The starting design is a 116-residue nanobody set against [ribosomal protein bS18]-alanine N-acetyltransferase from Alcaligenaceae. Its CDR2 loop pairs with a target strand, while CDR1, CDR3 and parts of the framework meet a neighboring helix.

Target sequence: MIASSIHLRAMTTADFPAVAAIESQVQTHPWTEQNFRDSYLGFHTMMVSEIAQKVVGFQVLMFGPDEAELLLIGVHPTYQQQGIGRQLLIAAEALAQQKQREAMLLEVRVSNTVAQHFYQRLGYEQVGRRKAYYPTLGGVREDALLFRKALAVPLEDH

Starting nanobody: EVQLVESGGGQVETGGSLRLSCQASGSTSSIEWMAWFRQRPGKEREFVATILMGVVLTTYGSSVKGRFTISRDNAKSTVYLQMNSLKPEDTAVYYCYAKLRRGSSWGQGTQVTVSS

In silico complex, binder last:
Amino acid sequence: MIASSIHLRAMTTADFPAVAAIESQVQTHPWTEQNFRDSYLGFHTMMVSEIAQKVVGFQVLMFGPDEAELLLIGVHPTYQQQGIGRQLLIAAEALAQQKQREAMLLEVRVSNTVAQHFYQRLGYEQVGRRKAYYPTLGGVREDALLFRKALAVPLEDH
Amino acid sequence: EVQLVESGGGQVETGGSLRLSCQASGSTSSIEWMAWFRQRPGKEREFVATILMGVVLTTYGSSVKGRFTISRDNAKSTVYLQMNSLKPEDTAVYYCYAKLRRGSSWGQGTQVTVSS
């Protein structure tokens, strides 16, 4: 038997219930469907990953003038540790490089050491820290680490 | 670590078709995605098309969408660019590009010339 392929496609408004359900399972303070709608109306680049036509992951990407920012990434718990998160990030970086962005930025909770190691293995480096950036369940806010990866600039290599 | 060899360039009339090939060799399992870029006379190198190796996703530059198709043959470590409905504006040196887990690699380019 051949393993099912991972397909990436643009997120549509029909995906918001599935994406919000995944988000609620993987985040302590998840984005709501309205947050996904706000990003959609704000023309962020929003993608879903599918296996056998079932949405199993997603990401939201914002393009600034010089850099791109990964605003959100999530993979359904049942499908984690199958490389889907890595493939979503590779796709985000490829899109940003196509659009001639110099770097990809993202934020991660200081307590989320698993995600920090994930990004570091993929070439991200810590470049900053934002105090009291994230809410927590106890009402005390948590710092964010700012990570950056320089993207290859295909222009001027010759 | 990875070497890229393009082929299939040449001269063609407006409205015609060409198919470019890019064969990868070396540490090809480290390739995350491959792409075609082009450099038109007097212009900077610009994006044409991308294909990811680990998932099903292709993307295209706005000027070629609907006319060009990128595809791959993993058994041959080869990526293709099918170029249909060619225009004089498509005249350029076309470069194959591979993004690796670490680093990247460029081919030497192949000339495509579209005559009126």

Every structure and binding effect here is computed, not measured. Residues are numbered sequentially along each chain, not by an antibody scheme. Each candidate carries mutations to the best nanobody so far, the incumbent, and is compared with it; mutations carry forward only when a candidate takes over.

## Candidate 1

What does phenylalanine do in place of Leu57, a CDR2 residue resting on target Leu8 and Met47?

The candidate is predicted to bind more tightly and becomes the incumbent. The ring keeps both contacts and reaches target Leu95, probably filling the hydrophobic patch between strands and helix more fully.

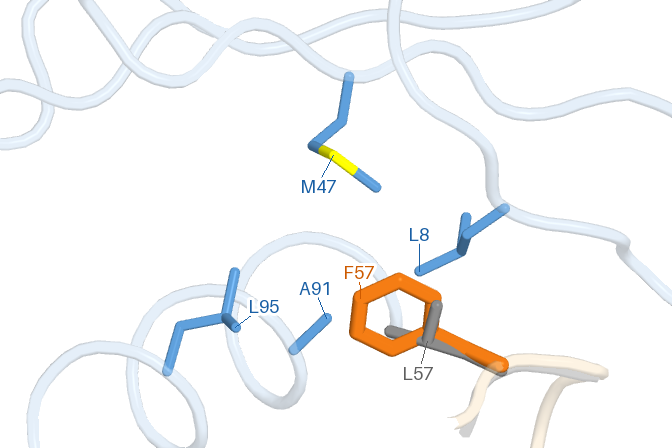
Phenylalanine (orange) in place of Leu57 (gray), with target Leu8, Met47, Ala91 and Leu95 (blue). Dashes in these pictures mark polar contacts in a single prediction; the text follows the consensus of the predictions, so the two can differ.

## Candidate 2

What about asparagine in place of Thr50, leucine in place of Phe57 and tryptophan in place of Arg101? Thr50 hydrogen-bonds to target Gln98, Phe57 covers the hydrophobic patch, and Arg101 lies near the similarly charged target Arg86.

Predicted binding is far weaker. No reliable pose emerges, so contacts cannot explain the loss.

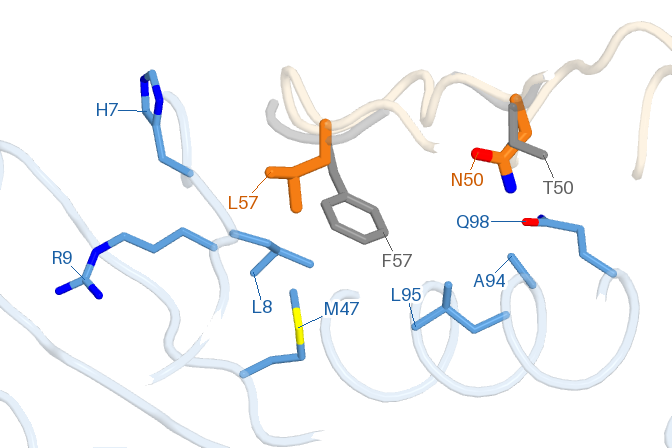
Binder Leu57 and Asn50, overlaid on the incumbent's pose, with target Leu8, Met47 and Gln98.

## Candidate 3

How does the nanobody fare with tyrosines in place of Thr50 and Phe57, and glutamate in place of Gly54? The first two meet target Gln98 and the hydrophobic patch, respectively; Gly54 grazes target Gln87.

It is predicted to bind far more weakly. Yet Tyr50 lies against target Ala94, Leu95 and Gln98, and Glu54 bonds with target Arg86 and Gln87. Tyr57 trades target Leu95 for Ala91, and binder Thr59 loses its hydrogen bond to target Gln98. Crowding or a buried hydroxyl may outweigh the gains.

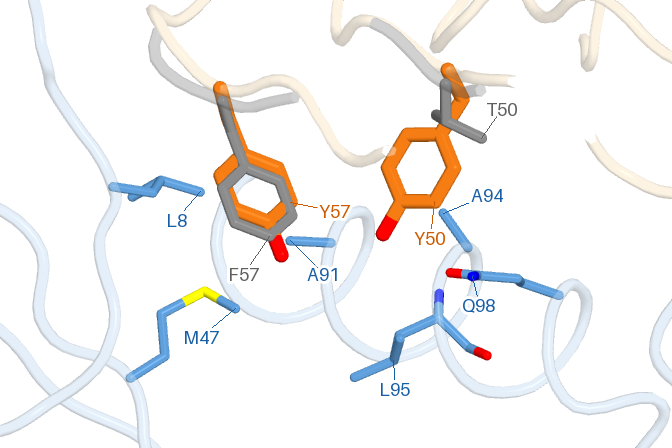
Binder Tyr57 and Tyr50 with target Leu8, Met47, Leu95 and Gln98.

## Candidate 4

What happens with serine in place of Tyr97, a CDR3 residue that hydrogen-bonds to target Gln97 and leans on target Pro154?

Computed binding is much weaker. Serine makes no lasting contact, apparently being too short to deliver its hydroxyl or replace the ring's surface.

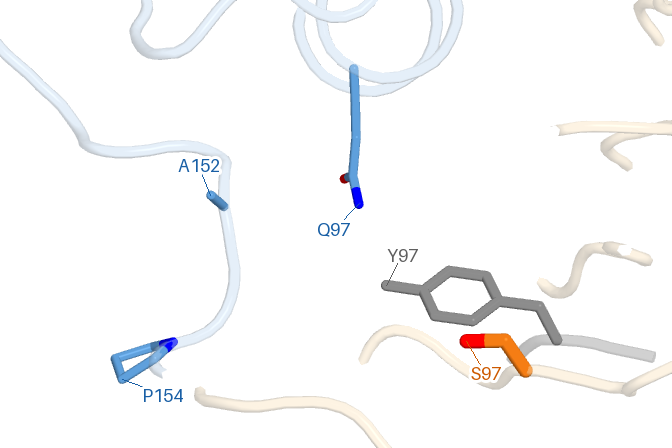
Serine in place of Tyr97, with target Gln97 and Pro154.

## Candidate 5

What follows from valine in place of Trp33 and asparagines in place of Gly54 and Phe57? Trp33, in CDR1, covers target Ala94 and Gln97; the others meet target Gln87 and the hydrophobic patch.

This candidate is predicted to bind far more weakly and cannot be placed reliably. Losing two aromatic rings is a plausible cause.

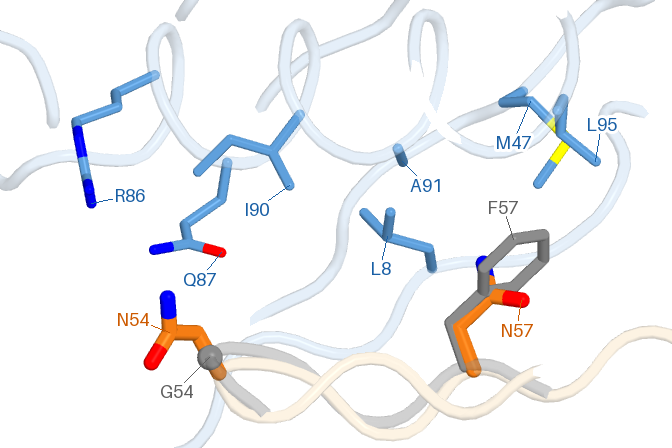
Binder Asn57 and Asn54, overlaid on the incumbent's pose, with target Leu8, Met47 and Gln87.

## Candidate 6

What if arginines stand in place of Glu32 and Phe57, and threonine in place of Val56? Glu32 forms a salt bridge with target Arg86, Phe57 occupies the patch, and Val56 touches target His7 while pairing with the backbone on either side.

Modelled binding is far weaker, with no dependable pose. Charge repulsion at target Arg86 and a charge in the hydrophobic patch could both contribute.

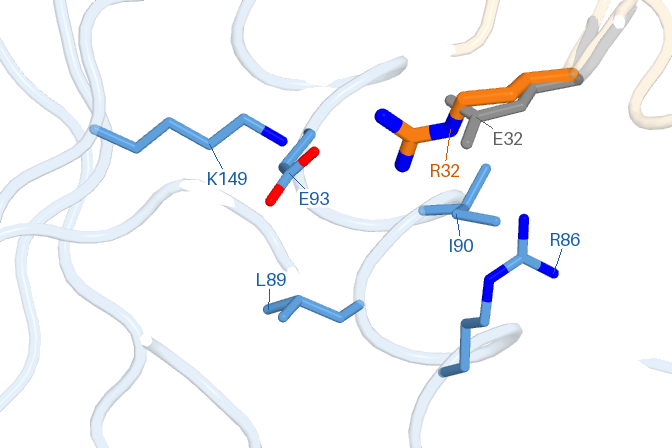
Arginine in place of Glu32, overlaid on the incumbent's pose, with target Arg86 and Ile90.

## Candidate 7

What comes of asparagines in place of Gly54 and Tyr97, with alanine in place of Arg101? Gly54 brushes target Gln87, Tyr97 holds target Gln97 and Pro154, and Arg101 neighbors target Arg86.

The nanobody is predicted to bind more weakly, and its pose shifts. Asn54 still only brushes target Gln87, while Asn97 and Ala101 find no steady partners. Losing the tyrosine probably outweighs any relief from repulsion.

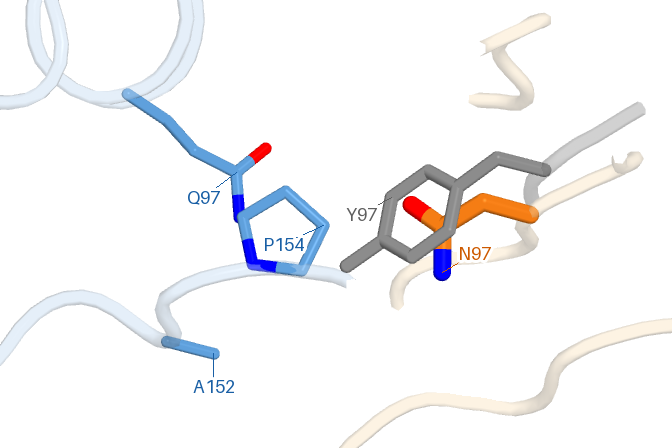
Asparagine in place of Tyr97, with target Gln97 and Pro154.

## Candidate 8

What does threonine alone do in place of Glu32, the CDR1 partner of target Arg86 and Ile90?

Binding is predicted to be much weaker. Threonine keeps the Ile90 contact but cannot form the salt bridge, suggesting that the charge pair matters.

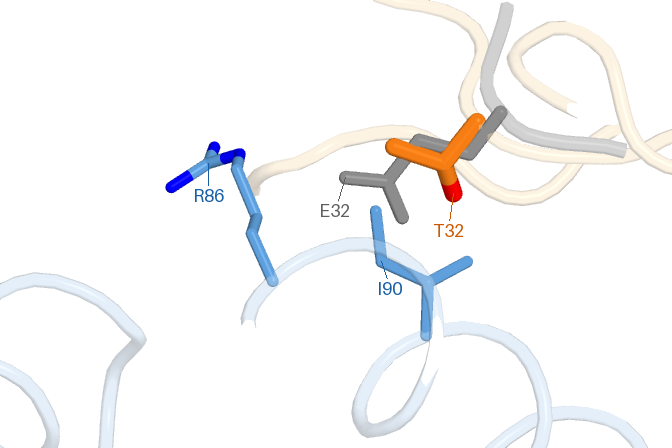
Threonine in place of Glu32, with target Arg86 and Ile90.

## Candidate 9

How about alanine in place of Gly54, isoleucine in place of Val56 and glutamate in place of Ser104? Gly54 skims target Gln87, Val56 lines the target strand, and Ser104 in CDR3 has no steady contact.

This candidate is predicted to bind more tightly and takes over. Ile56 keeps the strand contacts and adds target Ser5, while binder Leu52 gains target Ile90. Ala54 only skims target Gln87, as Glu104 does target Gln97 and Ala152. Extra packing by a strand-favoring isoleucine may help, but no mutation is isolated.

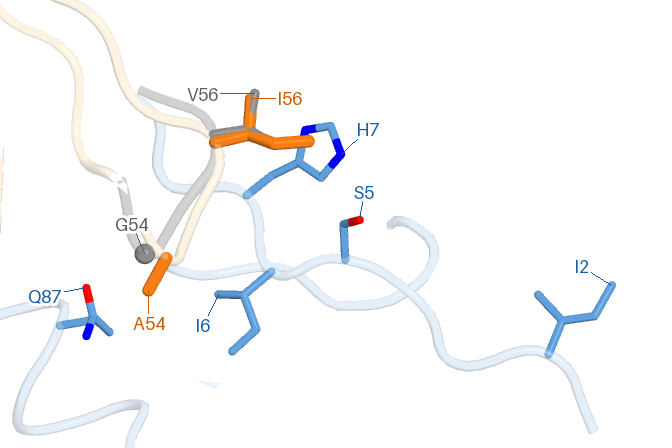
Binder Ile56 and Ala54 with target Ser5, His7 and Gln87.

## Candidate 10

What results from leucine in place of Ile56, isoleucine in place of Phe57 and serine in place of Arg101? The old residues sit at the target's strand, hydrophobic patch and Arg86, respectively.

Predicted binding is far weaker, and the pose is uncertain. Both CDR2 replacements remain hydrophobic, so shape may matter, though the serine could also contribute.

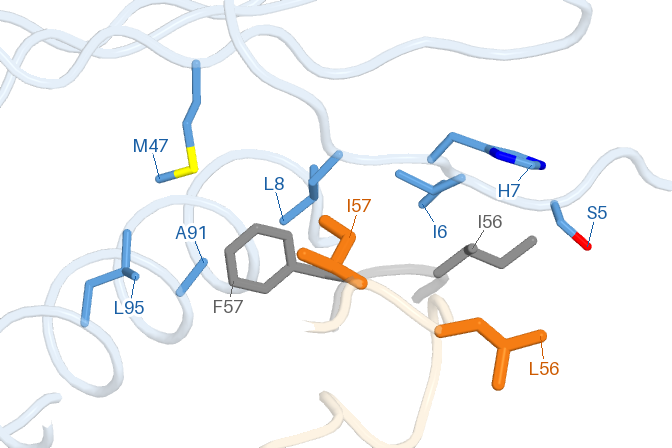
Binder Ile57 and Leu56, overlaid on the incumbent's pose, with target His7, Leu8 and Met47.

## Candidate 11

What about alanine in place of Trp33, valine in place of Ile56 and methionine in place of Phe57? Trp33 rests on target Ala94 and Gln97, Ile56 on the strand, and Phe57 on the patch.

The candidate is predicted to bind much more weakly, without a trustworthy pose. Since earlier incumbents carry Val56, the lost rings are the likelier cause.

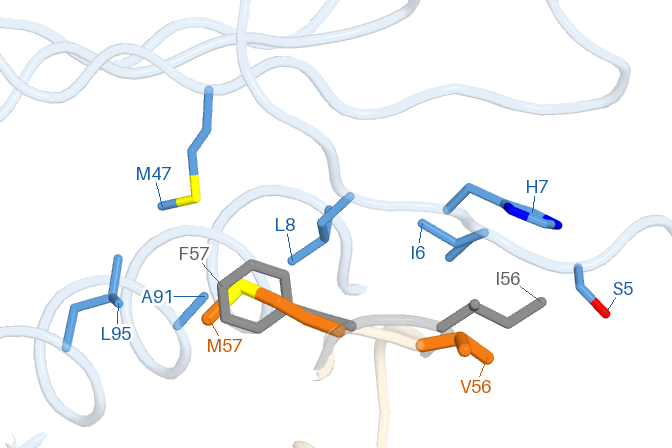
Binder Met57 and Val56, overlaid on the incumbent's pose, with target His7, Leu8 and Met47.

## Candidate 12

What happens with alanine in place of Val55 and threonines in place of Ile56 and Arg102? Val55 nestles against target Ile6, Leu8 and Gln87, Ile56 against target Ser5 and His7, and Arg102 has no regular partner.

Computed binding is far weaker. Ala55 loses target Leu8, Thr56 loses target Ser5, and Thr102 stays free. The backbone pairing survives, suggesting that it needs side-chain packing around it.

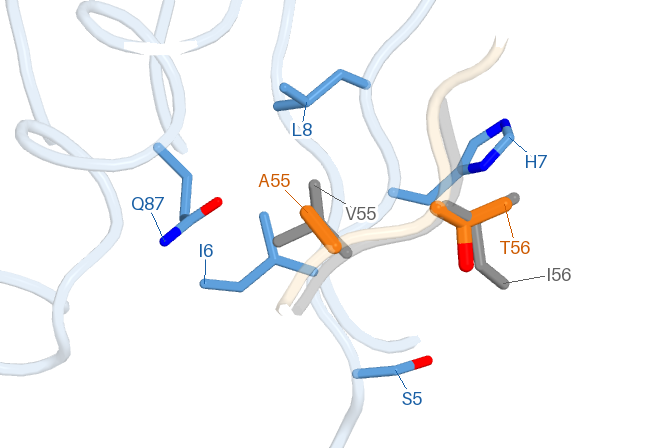
Binder Thr56 and Ala55 with target Ser5, Ile6, His7 and Leu8.

## Candidate 13

What do alanine in place of Ser30, tyrosine in place of Trp33 and valine in place of Arg101 do? Ser30 has no steady contact, Trp33 covers target Ala94 and Gln97, and Arg101 sits near target Arg86.

The result is predicted to bind more tightly and becomes the incumbent. Ala30 stays free, Tyr33 keeps target Ala94 and hydrogen-bonds to target Gln97, and Val101 meets target Leu122. Binder Tyr60 adds a backbone hydrogen bond with target Gln98. Trading repulsion for hydrophobic contact may help, as may the new bonds, but their shares are unknown.

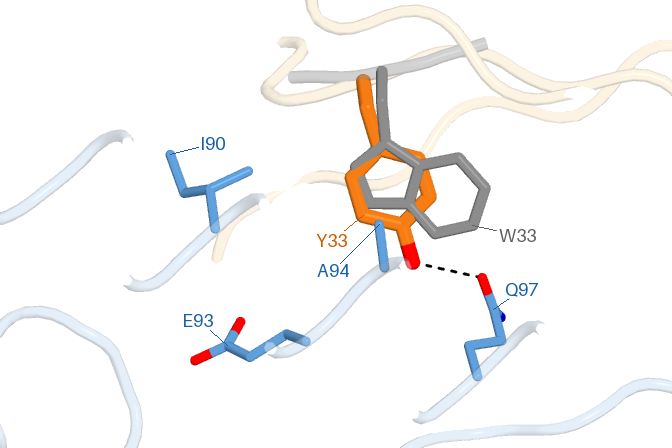
Tyrosine in place of Trp33, with target Ala94 and Gln97.

## Candidate 14

What if serine stands in place of Thr50, leucine in place of Ala54 and isoleucine in place of Val55? Thr50 now grazes target Ala94, Ala54 grazes target Gln87, and Val55 contacts target Ile6, Leu8 and Gln87.

Binding is expected to be much weaker. Ser50 and Ile55 keep their predecessors' contacts, and Leu54 presses on target Gln87. Elsewhere, binder Thr59 loses its bond to target Gln98 and binder Arg45 leaves target Pro154, although binder Glu32 gains target Lys149. Added bulk may disturb the fit, but the contacts offer no clear explanation.

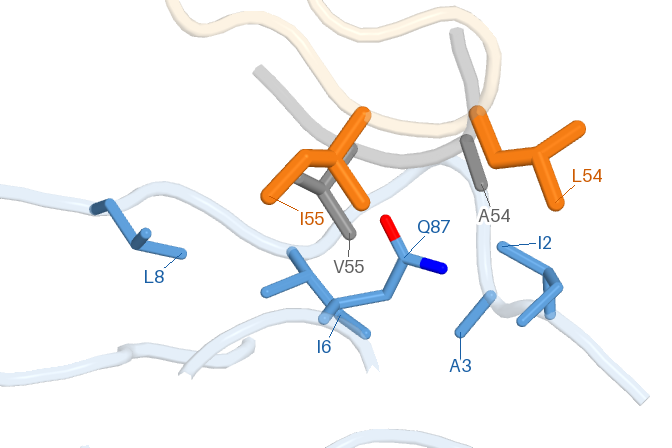
Binder Ile55 and Leu54 with target Ile6, Leu8 and Gln87.

## Candidate 15

How does asparagine fare in place of Arg102, which in this incumbent hydrogen-bonds to the backbone of target Gln120?

Predicted binding is about the same, and the incumbent stays. That bond disappears, as does binder Tyr60's to target Gln98, so both seem dispensable.

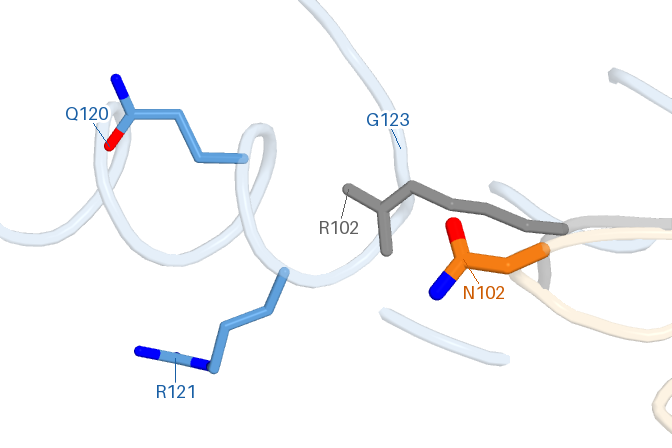
Asparagine in place of Arg102, with target Gln120 and Arg121.

## Candidate 16

What does glutamine do in place of Glu32, which pairs with target Arg86 and touches Ile90 but lies near the target's negative Glu93?

The candidate is predicted to bind far more weakly. Only the Ile90 contact remains. Glutamine is similar in size but neutral, so the salt bridge appears to outweigh the nearby repulsion.

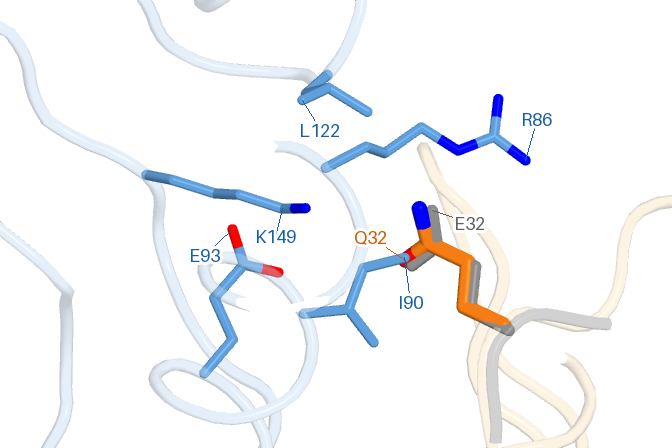
Glutamine in place of Glu32, with target Arg86, Ile90 and Glu93.

## Candidate 17

What follows from valine in place of Leu52, leucine in place of Ile56 and methionine in place of Phe57? Leu52 lies on target Ile90 and Ala91, Ile56 along the strand, and Phe57 across the patch.

Modelled binding is far weaker. Val52 hardly reaches the helix, Leu56 loses the strand pairing, and Met57 keeps only target Ala91. Binder Glu32 switches from target Arg86 to Lys149. CDR2 seems to loosen as a whole.

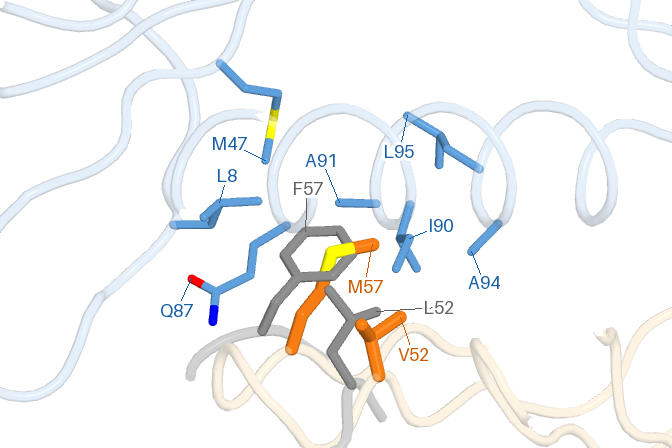
Binder Met57 and Val52 with target Leu8, Met47, Ile90 and Ala91.

## Candidate 18

What does leucine alone do in place of Phe57, now touching target Leu8, Met47, Ala91 and Leu95?

The nanobody is predicted to bind more weakly. Leucine keeps the first three contacts, but both it and binder Thr59 lose target Leu95, again suggesting that the ring's reach matters.

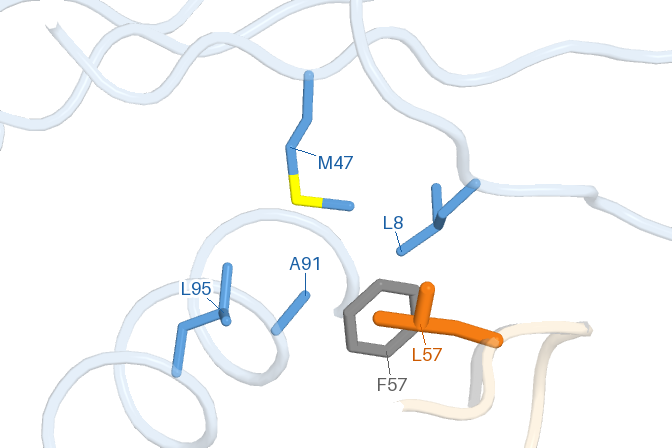
Leucine in place of Phe57, with target Leu8, Met47, Ala91 and Leu95.

## What the predictions favor

Candidate 13 is the best overall and is predicted to bind far more tightly than the start. It carries Ala30, Tyr33, Ala54, Ile56, Phe57, Val101 and Glu104.

Final nanobody: EVQLVESGGGQVETGGSLRLSCQASGSTSAIEYMAWFRQRPGKEREFVATILMAVIFTTYGSSVKGRFTISRDNAKSTVYLQMNSLKPEDTAVYYCYAKLVRGESWGQGTQVTVSS

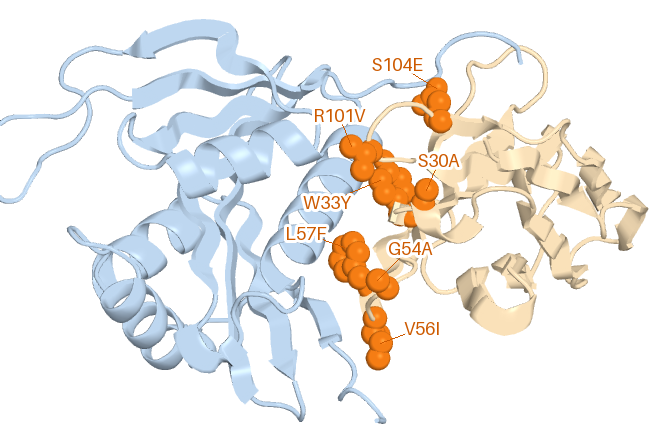
The final complex, with the target pale blue, the binder pale orange and side chains changed from the start as orange spheres.

The predictions favor a CDR2 that pairs with the backbone of target Ile6 and Leu8 and surrounds that pairing with well-fitted hydrophobic side chains: binder Leu52, Val55, Ile56 and Phe57. Along the helix, they favor a negative charge at binder position 32 for target Arg86, and tyrosine at binder position 97 to reach target Gln97. Single mutations support Glu32, Phe57 and Tyr97. An aromatic residue at binder position 33 and a small hydrophobic one at 101 have support only from combinations, while position 102 appears tolerant.

They argue against neutralizing binder Glu32, shortening Tyr97 or giving up Phe57's ring. Less directly, they also disfavor polar groups in the hydrophobic patch, smaller side chains at binder positions 52 and 55, leucine at 56, and added bulk around 50 and 54.